# Mutating a nanobody against a DUF2218 protein

The target was a DUF2218 domain-containing protein from Alcanivoracaceae.

Target sequence: MATSNATIETIEGARYLRRLCKHWSHKFAVSFDDTHGEVPFSDEASLTLSATDTALHLQLTHVDADALPQLQQVVVDHLQRFAGDSVLAITWTPG

Starting nanobody, numbered sequentially: EVQLVESGGGVVQPGGSLRLSCVASRIKFNMLLMAWYRQTPGNQRDWLATIFGGGRTKYADSVKGRFTVSRDNAKNTVYLQMNSLRPEDTALYYCRDLIRLYWGQGTLVTVSS

The predicted pose of the binder on its target:
Amino acid sequence: MATSNATIETIEGARYLRRLCKHWSHKFAVSFDDTHGEVPFSDEASLTLSATDTALHLQLTHVDADALPQLQQVVVDHLQRFAGDSVLAITWTPG
Amino acid sequence: EVQLVESGGGVVQPGGSLRLSCVASRIKFNMLLMAWYRQTPGNQRDWLATIFGGGRTKYADSVKGRFTVSRDNAKNTVYLQMNSLRPEDTALYYCRDLIRLYWGQGTLVTVSS
């Protein structure tokens, strides 16, 4: 089980959380409210999101540590799409 | 449960081309993160290429420029187009779902004179 975390400094955290969770609700059993979201990609991989006024916190988990960096890229690509021209600084650290 | 079935392997001359297919069995299957690997006897499976749900692709240096991964979401299928094949490309080729960690059964590619 491998875990990685990221904190994105943004005042748009709740908006990114809502858009991402709504986007993936069509495919996965997502649960979310205004400040927290859980995206269970599978029994083997999941994403949690937590939003504050100034940050969006991400926790990504995968049972296969070799697959985790590629799943990180999936999350980054989707968030960057919602951010449009704003460049999000996303750095993953081991949990 | 999901099953992945590779096809399209065979015997081809050096310099030739083959197109491999990987079909996922479930209609609701989301091909969010799919990859191709290959294995030669006595060795670990080597990563070759990844295709992401949004269309981004990545390749191992050994196949970059010769292999192209693509997808057809309507058919739940991922493809590997292999051009300019060399004898060292001889291997059992697998697709893998990197979200659910499923492997296919493999399809054999033999490149020989």
């Amino acid at each position: 089980m491998a875990t990685s975390n990221a904190t994105i400094e943004t005042i748009e955290g709740a908006r990114y959380l809502r858009r991402l969770c709504k986007h993936w609700s069509h495919k996965f059993a997502v649960s979310f409210d205004d400040t927290h979201g859980e995206v269970p990609f599978s029994d083997e991989a999941s994403l949690t999101l937590s939003a504050t006024d100034t940050a969006l916190h991400l926790q990504l988990t995968h049972v296969d540590a070799d697959a985790l960096p590629q799943l990180q890229q999936v999350v980054v690509d989707h968030l960057q799409r919602f951010a449009g021209d704003s460049v999000l600084a996303i750095t993953w650290t081991p949990g | 449960e999901v099953q992945l079935v590779e096809s399209g392997g065979g015997v081809v001359q050096p310099g030739g081309s083959l197109r491999l297919s990987c079909v996922a069995s479930r209609i609701k299957f989301n091909m969010l993160l799919m990859a191709w690997y290959r294995q030669t006897p006595g060795n670990q499976r080597d990563w070759l290429a990844t295709i992401f749900g949004g269309g981004r692709t990545k390749y191992a240096d050994s196949v970059k420029g010769r292999f192209t991964v693509s997808r057809d979401n309507a058919k739940n299928t991922v493809y590997l187009q292999m051009n300019s094949l060399r004898p060292e490309d001889t291997a059992l080729y697998y697709c893998r779902d990197l979200i659910r960690l499923y492997w296919g059964q493999g399809t054999l590619v033999t490149v020989s004179s």

All structures and outcomes described here were computed, not measured.

## 1. R to K at position 56

When R to K at position 56 was modeled, the complex was greatly destabilized. In CDR2, R56 had packed against the target's Q73 and formed a salt bridge with its D77. The variant could not be placed reliably. Lysine keeps the charge, so arginine's longer reach and flat guanidinium group probably mattered.

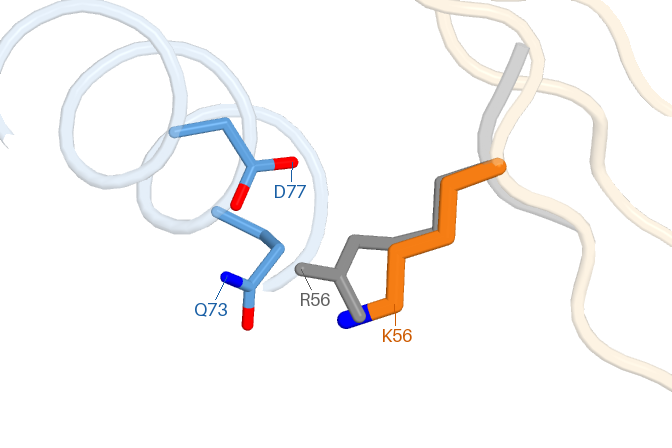
R to K at position 56, overlaid on the earlier pose beside Q73 and D77, with the old side chain gray, the new orange and target residues blue. Only one of the repeated predictions is pictured each time, with dashes for its possible hydrogen bonds; a bond that most other predictions lack is treated as absent in the text.

## 2. L to P at position 32

L to P at position 32 was predicted to be strongly affinity-reducing. L32, in CDR1, had rested against the target's hydrophobic F41 and V74. Proline is shorter and constrains the backbone, either of which might explain why no dependable pose emerged.

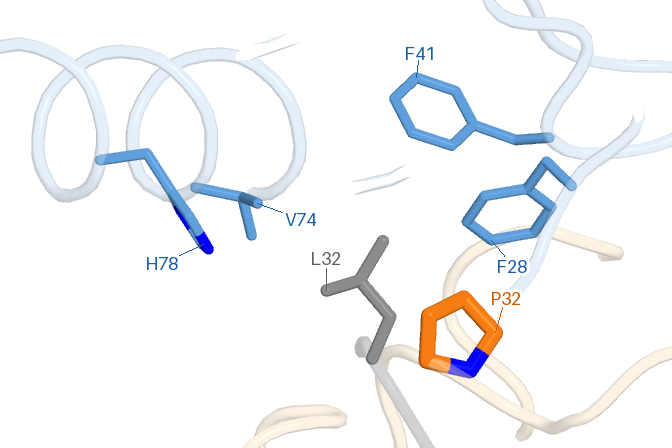
L to P at position 32, with the target's F28, F41, V74 and H78.

## 3. R to W at position 100

After R to W at position 100, the binder showed a large predicted loss in affinity. R100, in CDR3, had only grazed the target's F28, F41, S42 and E44, yet the variant's placement became uncertain. Such light contacts did not explain the loss, though tryptophan's bulk or the missing charge may have contributed.

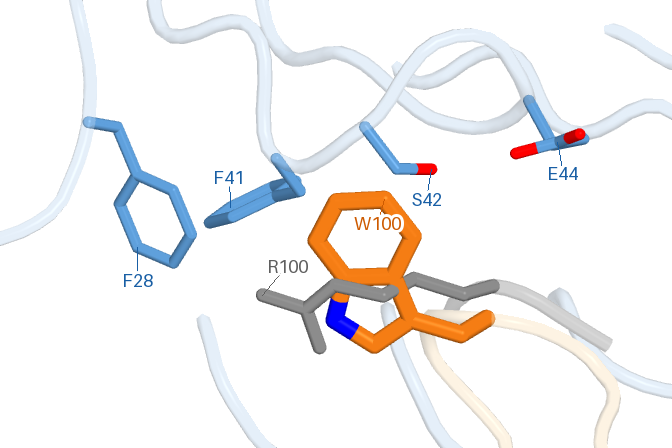
R to W at position 100, with the target's F28, F41, S42 and E44.

## 4. R to Y at position 96, L to F at position 98

The sequence containing R to Y at position 96 and L to F at position 98 was predicted to bind far more loosely. In CDR3, R96 had formed a salt bridge with the target's D64, and L98 a backbone hydrogen bond with its H62. No clear binding arrangement remained. Tyrosine cannot replace the charge pair, but neither mutation's effect was isolated.

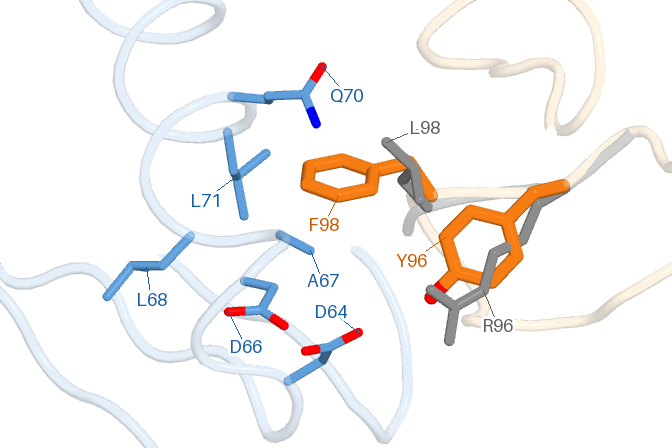
R to Y at position 96 and L to F at position 98, overlaid on the earlier pose near the target's D64, A67, Q70 and L71.

## 5. N to D at position 30, I to V at position 99

With N to D at position 30 and I to V at position 99, the binder was expected to underperform the working design. N30, in CDR1, had leaned on the target's K27. I99, in CDR3, had packed against the target's F41 and L71 and made a backbone hydrogen bond to its S42. Valine, one carbon smaller, might have filled that space less well, but the pose was unreliable and either mutation could have been responsible.

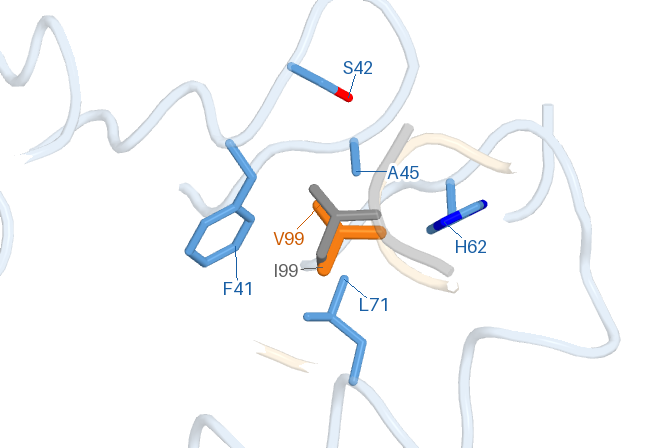
I to V at position 99, with the target's F41, S42, H62 and L71.

## 6. I to V at position 99, L to Y at position 101

Modeling I to V at position 99 with L to Y at position 101 sharply destabilized the complex. L101, in CDR3, had lain against the target's H62 and D64. Shrinking I99 while enlarging L101 may have spoiled the loop's fit, which could no longer be resolved. Valine was again not tested alone.

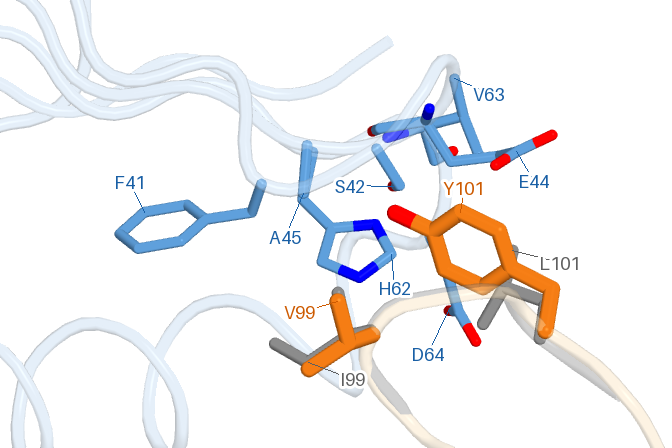
I to V at position 99 and L to Y at position 101, overlaid on the earlier pose near the target's F41, H62 and D64.

## 7. R to K at position 56, L to I at position 98

R to K at position 56 plus L to I at position 98 was computed to be strongly affinity-reducing. Without a trustworthy pose, neither the salt bridge to the target's D77 nor the backbone bond to its H62 could be confirmed. K56 alone had caused a large predicted loss, so this step revealed little about I98.

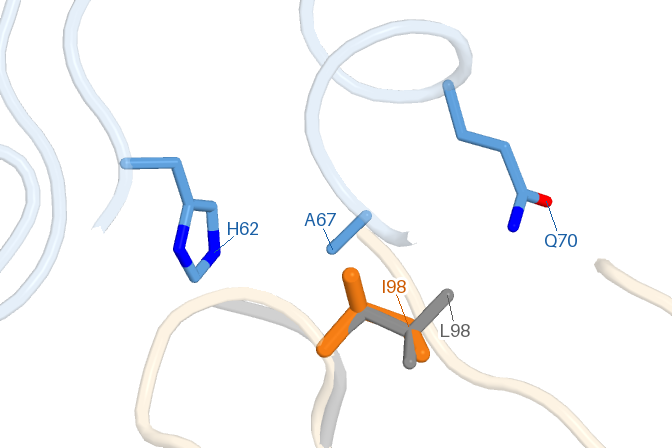
L to I at position 98, overlaid on the earlier pose near the target's H62, A67 and Q70.

## 8. F to S at position 52

After F to S at position 52, predicted affinity fell steeply. The ring of F52, in CDR2, had covered Q70, Q73 and V74 on a target helix. Small, polar serine probably could not replace that broad surface, and the model settled on no firm pose.

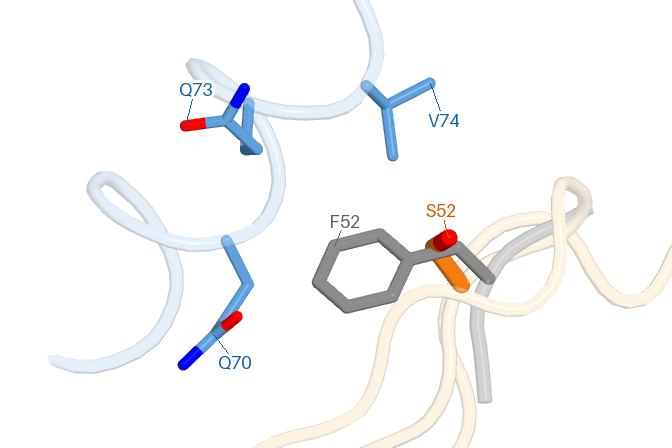
F to S at position 52, with the target's Q70, Q73 and V74.

## 9. F to I at position 52, R to G at position 96

The sequence containing F to I at position 52 and R to G at position 96 bound much more loosely in the prediction. It lacked both the ring against the target helix and the charge that had paired with the target's D64. Either absence might have left the pose so uncertain.

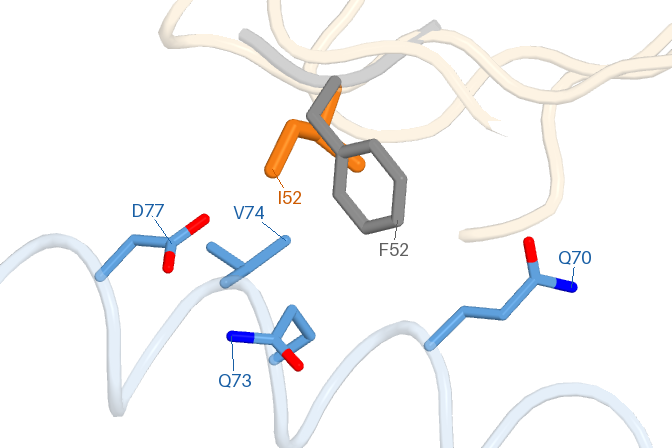
F to I at position 52, overlaid on the earlier pose near the target's Q70, Q73 and V74.

## 10. I to F at position 99, L to Q at position 101

With I to F at position 99 and L to Q at position 101, the binder was expected to fall far behind the working design. Phenylalanine might have crowded the target's F41 and L71, while glutamine offered less hydrophobic surface to its H62. The model was too uncertain to distinguish these possibilities.

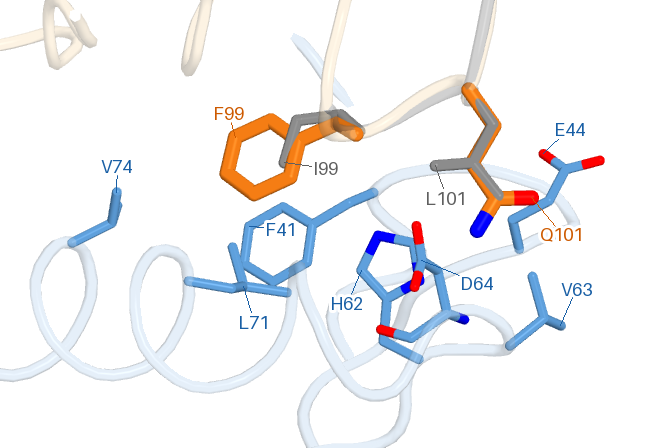
I to F at position 99 and L to Q at position 101, overlaid on the earlier pose near the target's F41, H62, D64 and L71.

## 11. I to Y at position 99

When I to Y at position 99 was modeled, the complex was severely destabilized. No credible pose survived this single mutation, suggesting that the space by the target's F41 and L71 suited isoleucine better than a large ring with a hydroxyl.

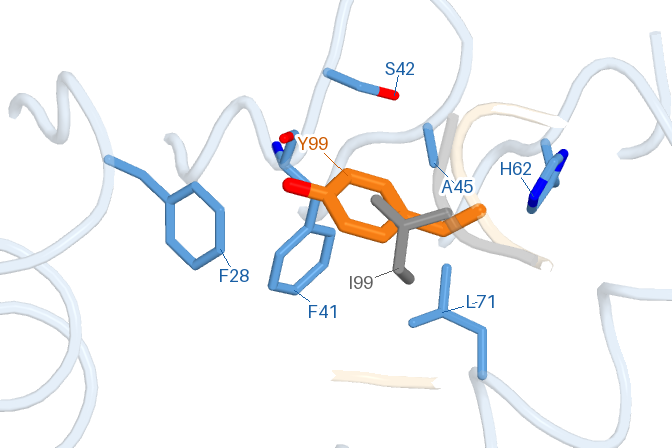
I to Y at position 99, overlaid on the earlier pose near the target's F41, S42 and L71.

## 12. I to T at position 99

I to T at position 99 was predicted to be heavily affinity-reducing, with no reliable placement. Threonine branches like isoleucine but is smaller and polar. Avoiding bulk was apparently insufficient, as the target's F41 and L71 also seemed to need hydrophobic filling.

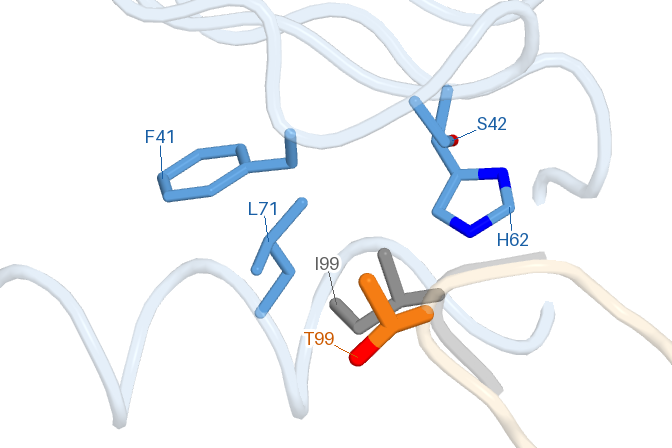
I to T at position 99, overlaid on the earlier pose near the target's F41, S42 and L71.

## 13. G to D at position 53

After G to D at position 53, the binder showed a large predicted gain in affinity. G53, in CDR2, had made no consistent contact, whereas D53 formed a salt bridge with the target's K27. The gain plausibly came from adding a complementary charge without sacrificing an existing side chain. This variant became the working design.

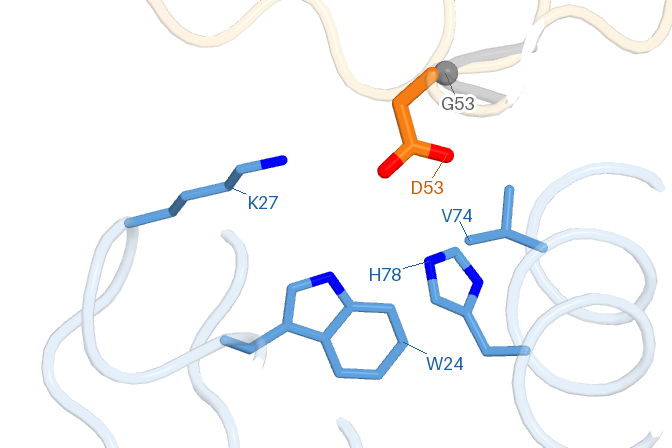
G to D at position 53, with the target's W24, K27, V74 and H78.

## 14. I to H at position 99

The sequence containing I to H at position 99 was predicted to bind far more loosely than the new working design. Even with D53 present, its pose was doubtful. Histidine's polar ring presumably matched the target's F41 and L71 poorly, so I99 stayed.

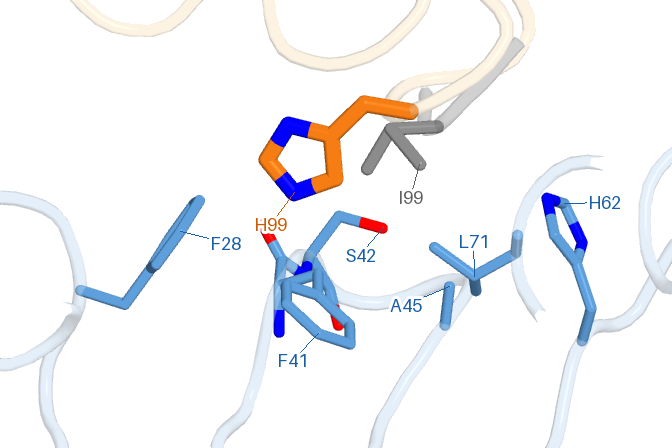
I to H at position 99, overlaid on the earlier pose near the target's F41, S42 and L71.

## 15. N to D at position 30, K to E at position 58

With N to D at position 30 and K to E at position 58, the binder was expected to outbind the working design. N30 had by then packed against the target's K27 and F28, and D30 kept only the F28 contact. In CDR2, K58 had merely brushed the target's Q73, whereas E58 hydrogen-bonded to its Q70. The binder's L101 also gained contact with the target's V63.

The new hydrogen bond may have helped, but the credit could not be divided. Both mutations were carried forward.

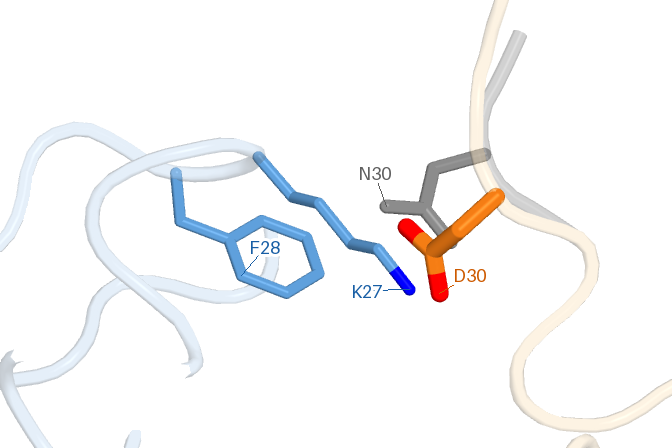
N to D at position 30, with the target's K27 and F28.

## 16. F to Y at position 29, G to L at position 54

When F to Y at position 29 and G to L at position 54 were modeled, the complex was stabilized. Position 29, in CDR1, made no lasting contact before or after. Neither had G54, in CDR2, but L54 packed against the target's helical D77, H78 and R81. Even charged residues offer carbon surfaces for leucine to cover, making L54 the likelier contributor, though it was not isolated.

Elsewhere, the binder's D30 exchanged its contact with the target's F28 for a salt bridge with K27. The binder's L32 reached the target's W24, and D53 packed against its H78. Both mutations were kept.

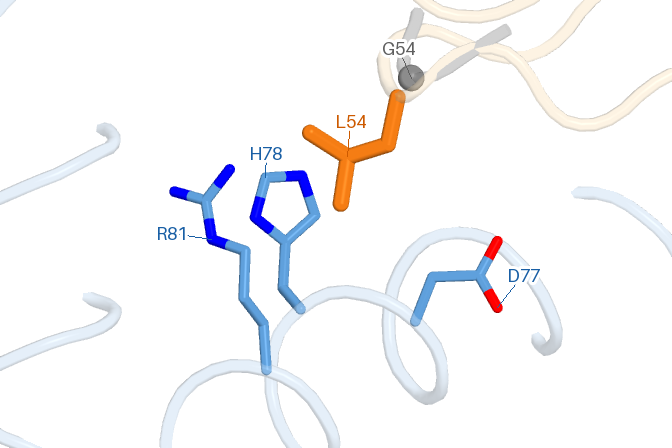
G to L at position 54, with the target's D77, H78 and R81.

## What the predictions favored

The design from step 16 was the best overall, with a confidently modeled interface and far stronger predicted binding than the start. It carried Y29, D30, D53, L54 and E58.

Final sequence: EVQLVESGGGVVQPGGSLRLSCVASRIKYDMLLMAWYRQTPGNQRDWLATIFDLGRTEYADSVKGRFTVSRDNAKNTVYLQMNSLRPEDTALYYCRDLIRLYWGQGTLVTVSS

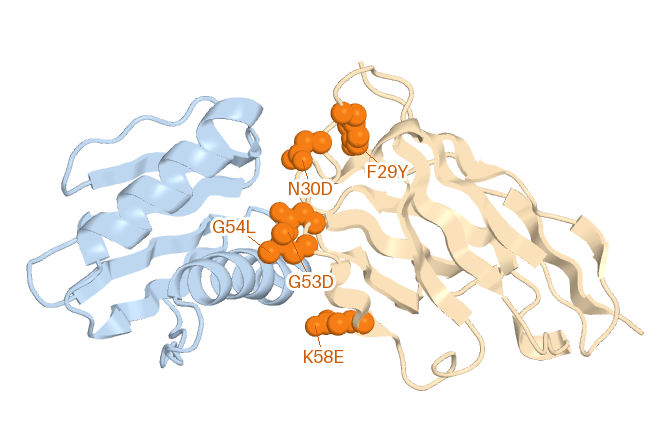
The final complex, with the target pale blue, the binder pale orange and the mutated side chains as orange spheres.

The predictions favored a hydrophobic center, with the binder's L32, L33, F52 and I99 covering the target's W24, F41, L71 and V74. Around it, the binder's R56, R96 and D30 paired with the target's D77, D64 and K27, respectively. The binder's T50 and E58 hydrogen-bonded to the target's Q70, and its D53 ended up bonded to H78. CDR3 met the target's strands through backbone bonds to S42 and H62, with L101 packed alongside.

Predicted gains came in steps that gave previously idle CDR2 positions acidic or hydrophobic side chains. The models argued against proline at binder position 32, serine at 52, lysine at 56 and tryptophan at 100. They also favored leaving I99 alone, since every variant that replaced it fared worse. Positions 96, 98 and 101 changed only alongside other mutations, so the case for preserving them was less certain.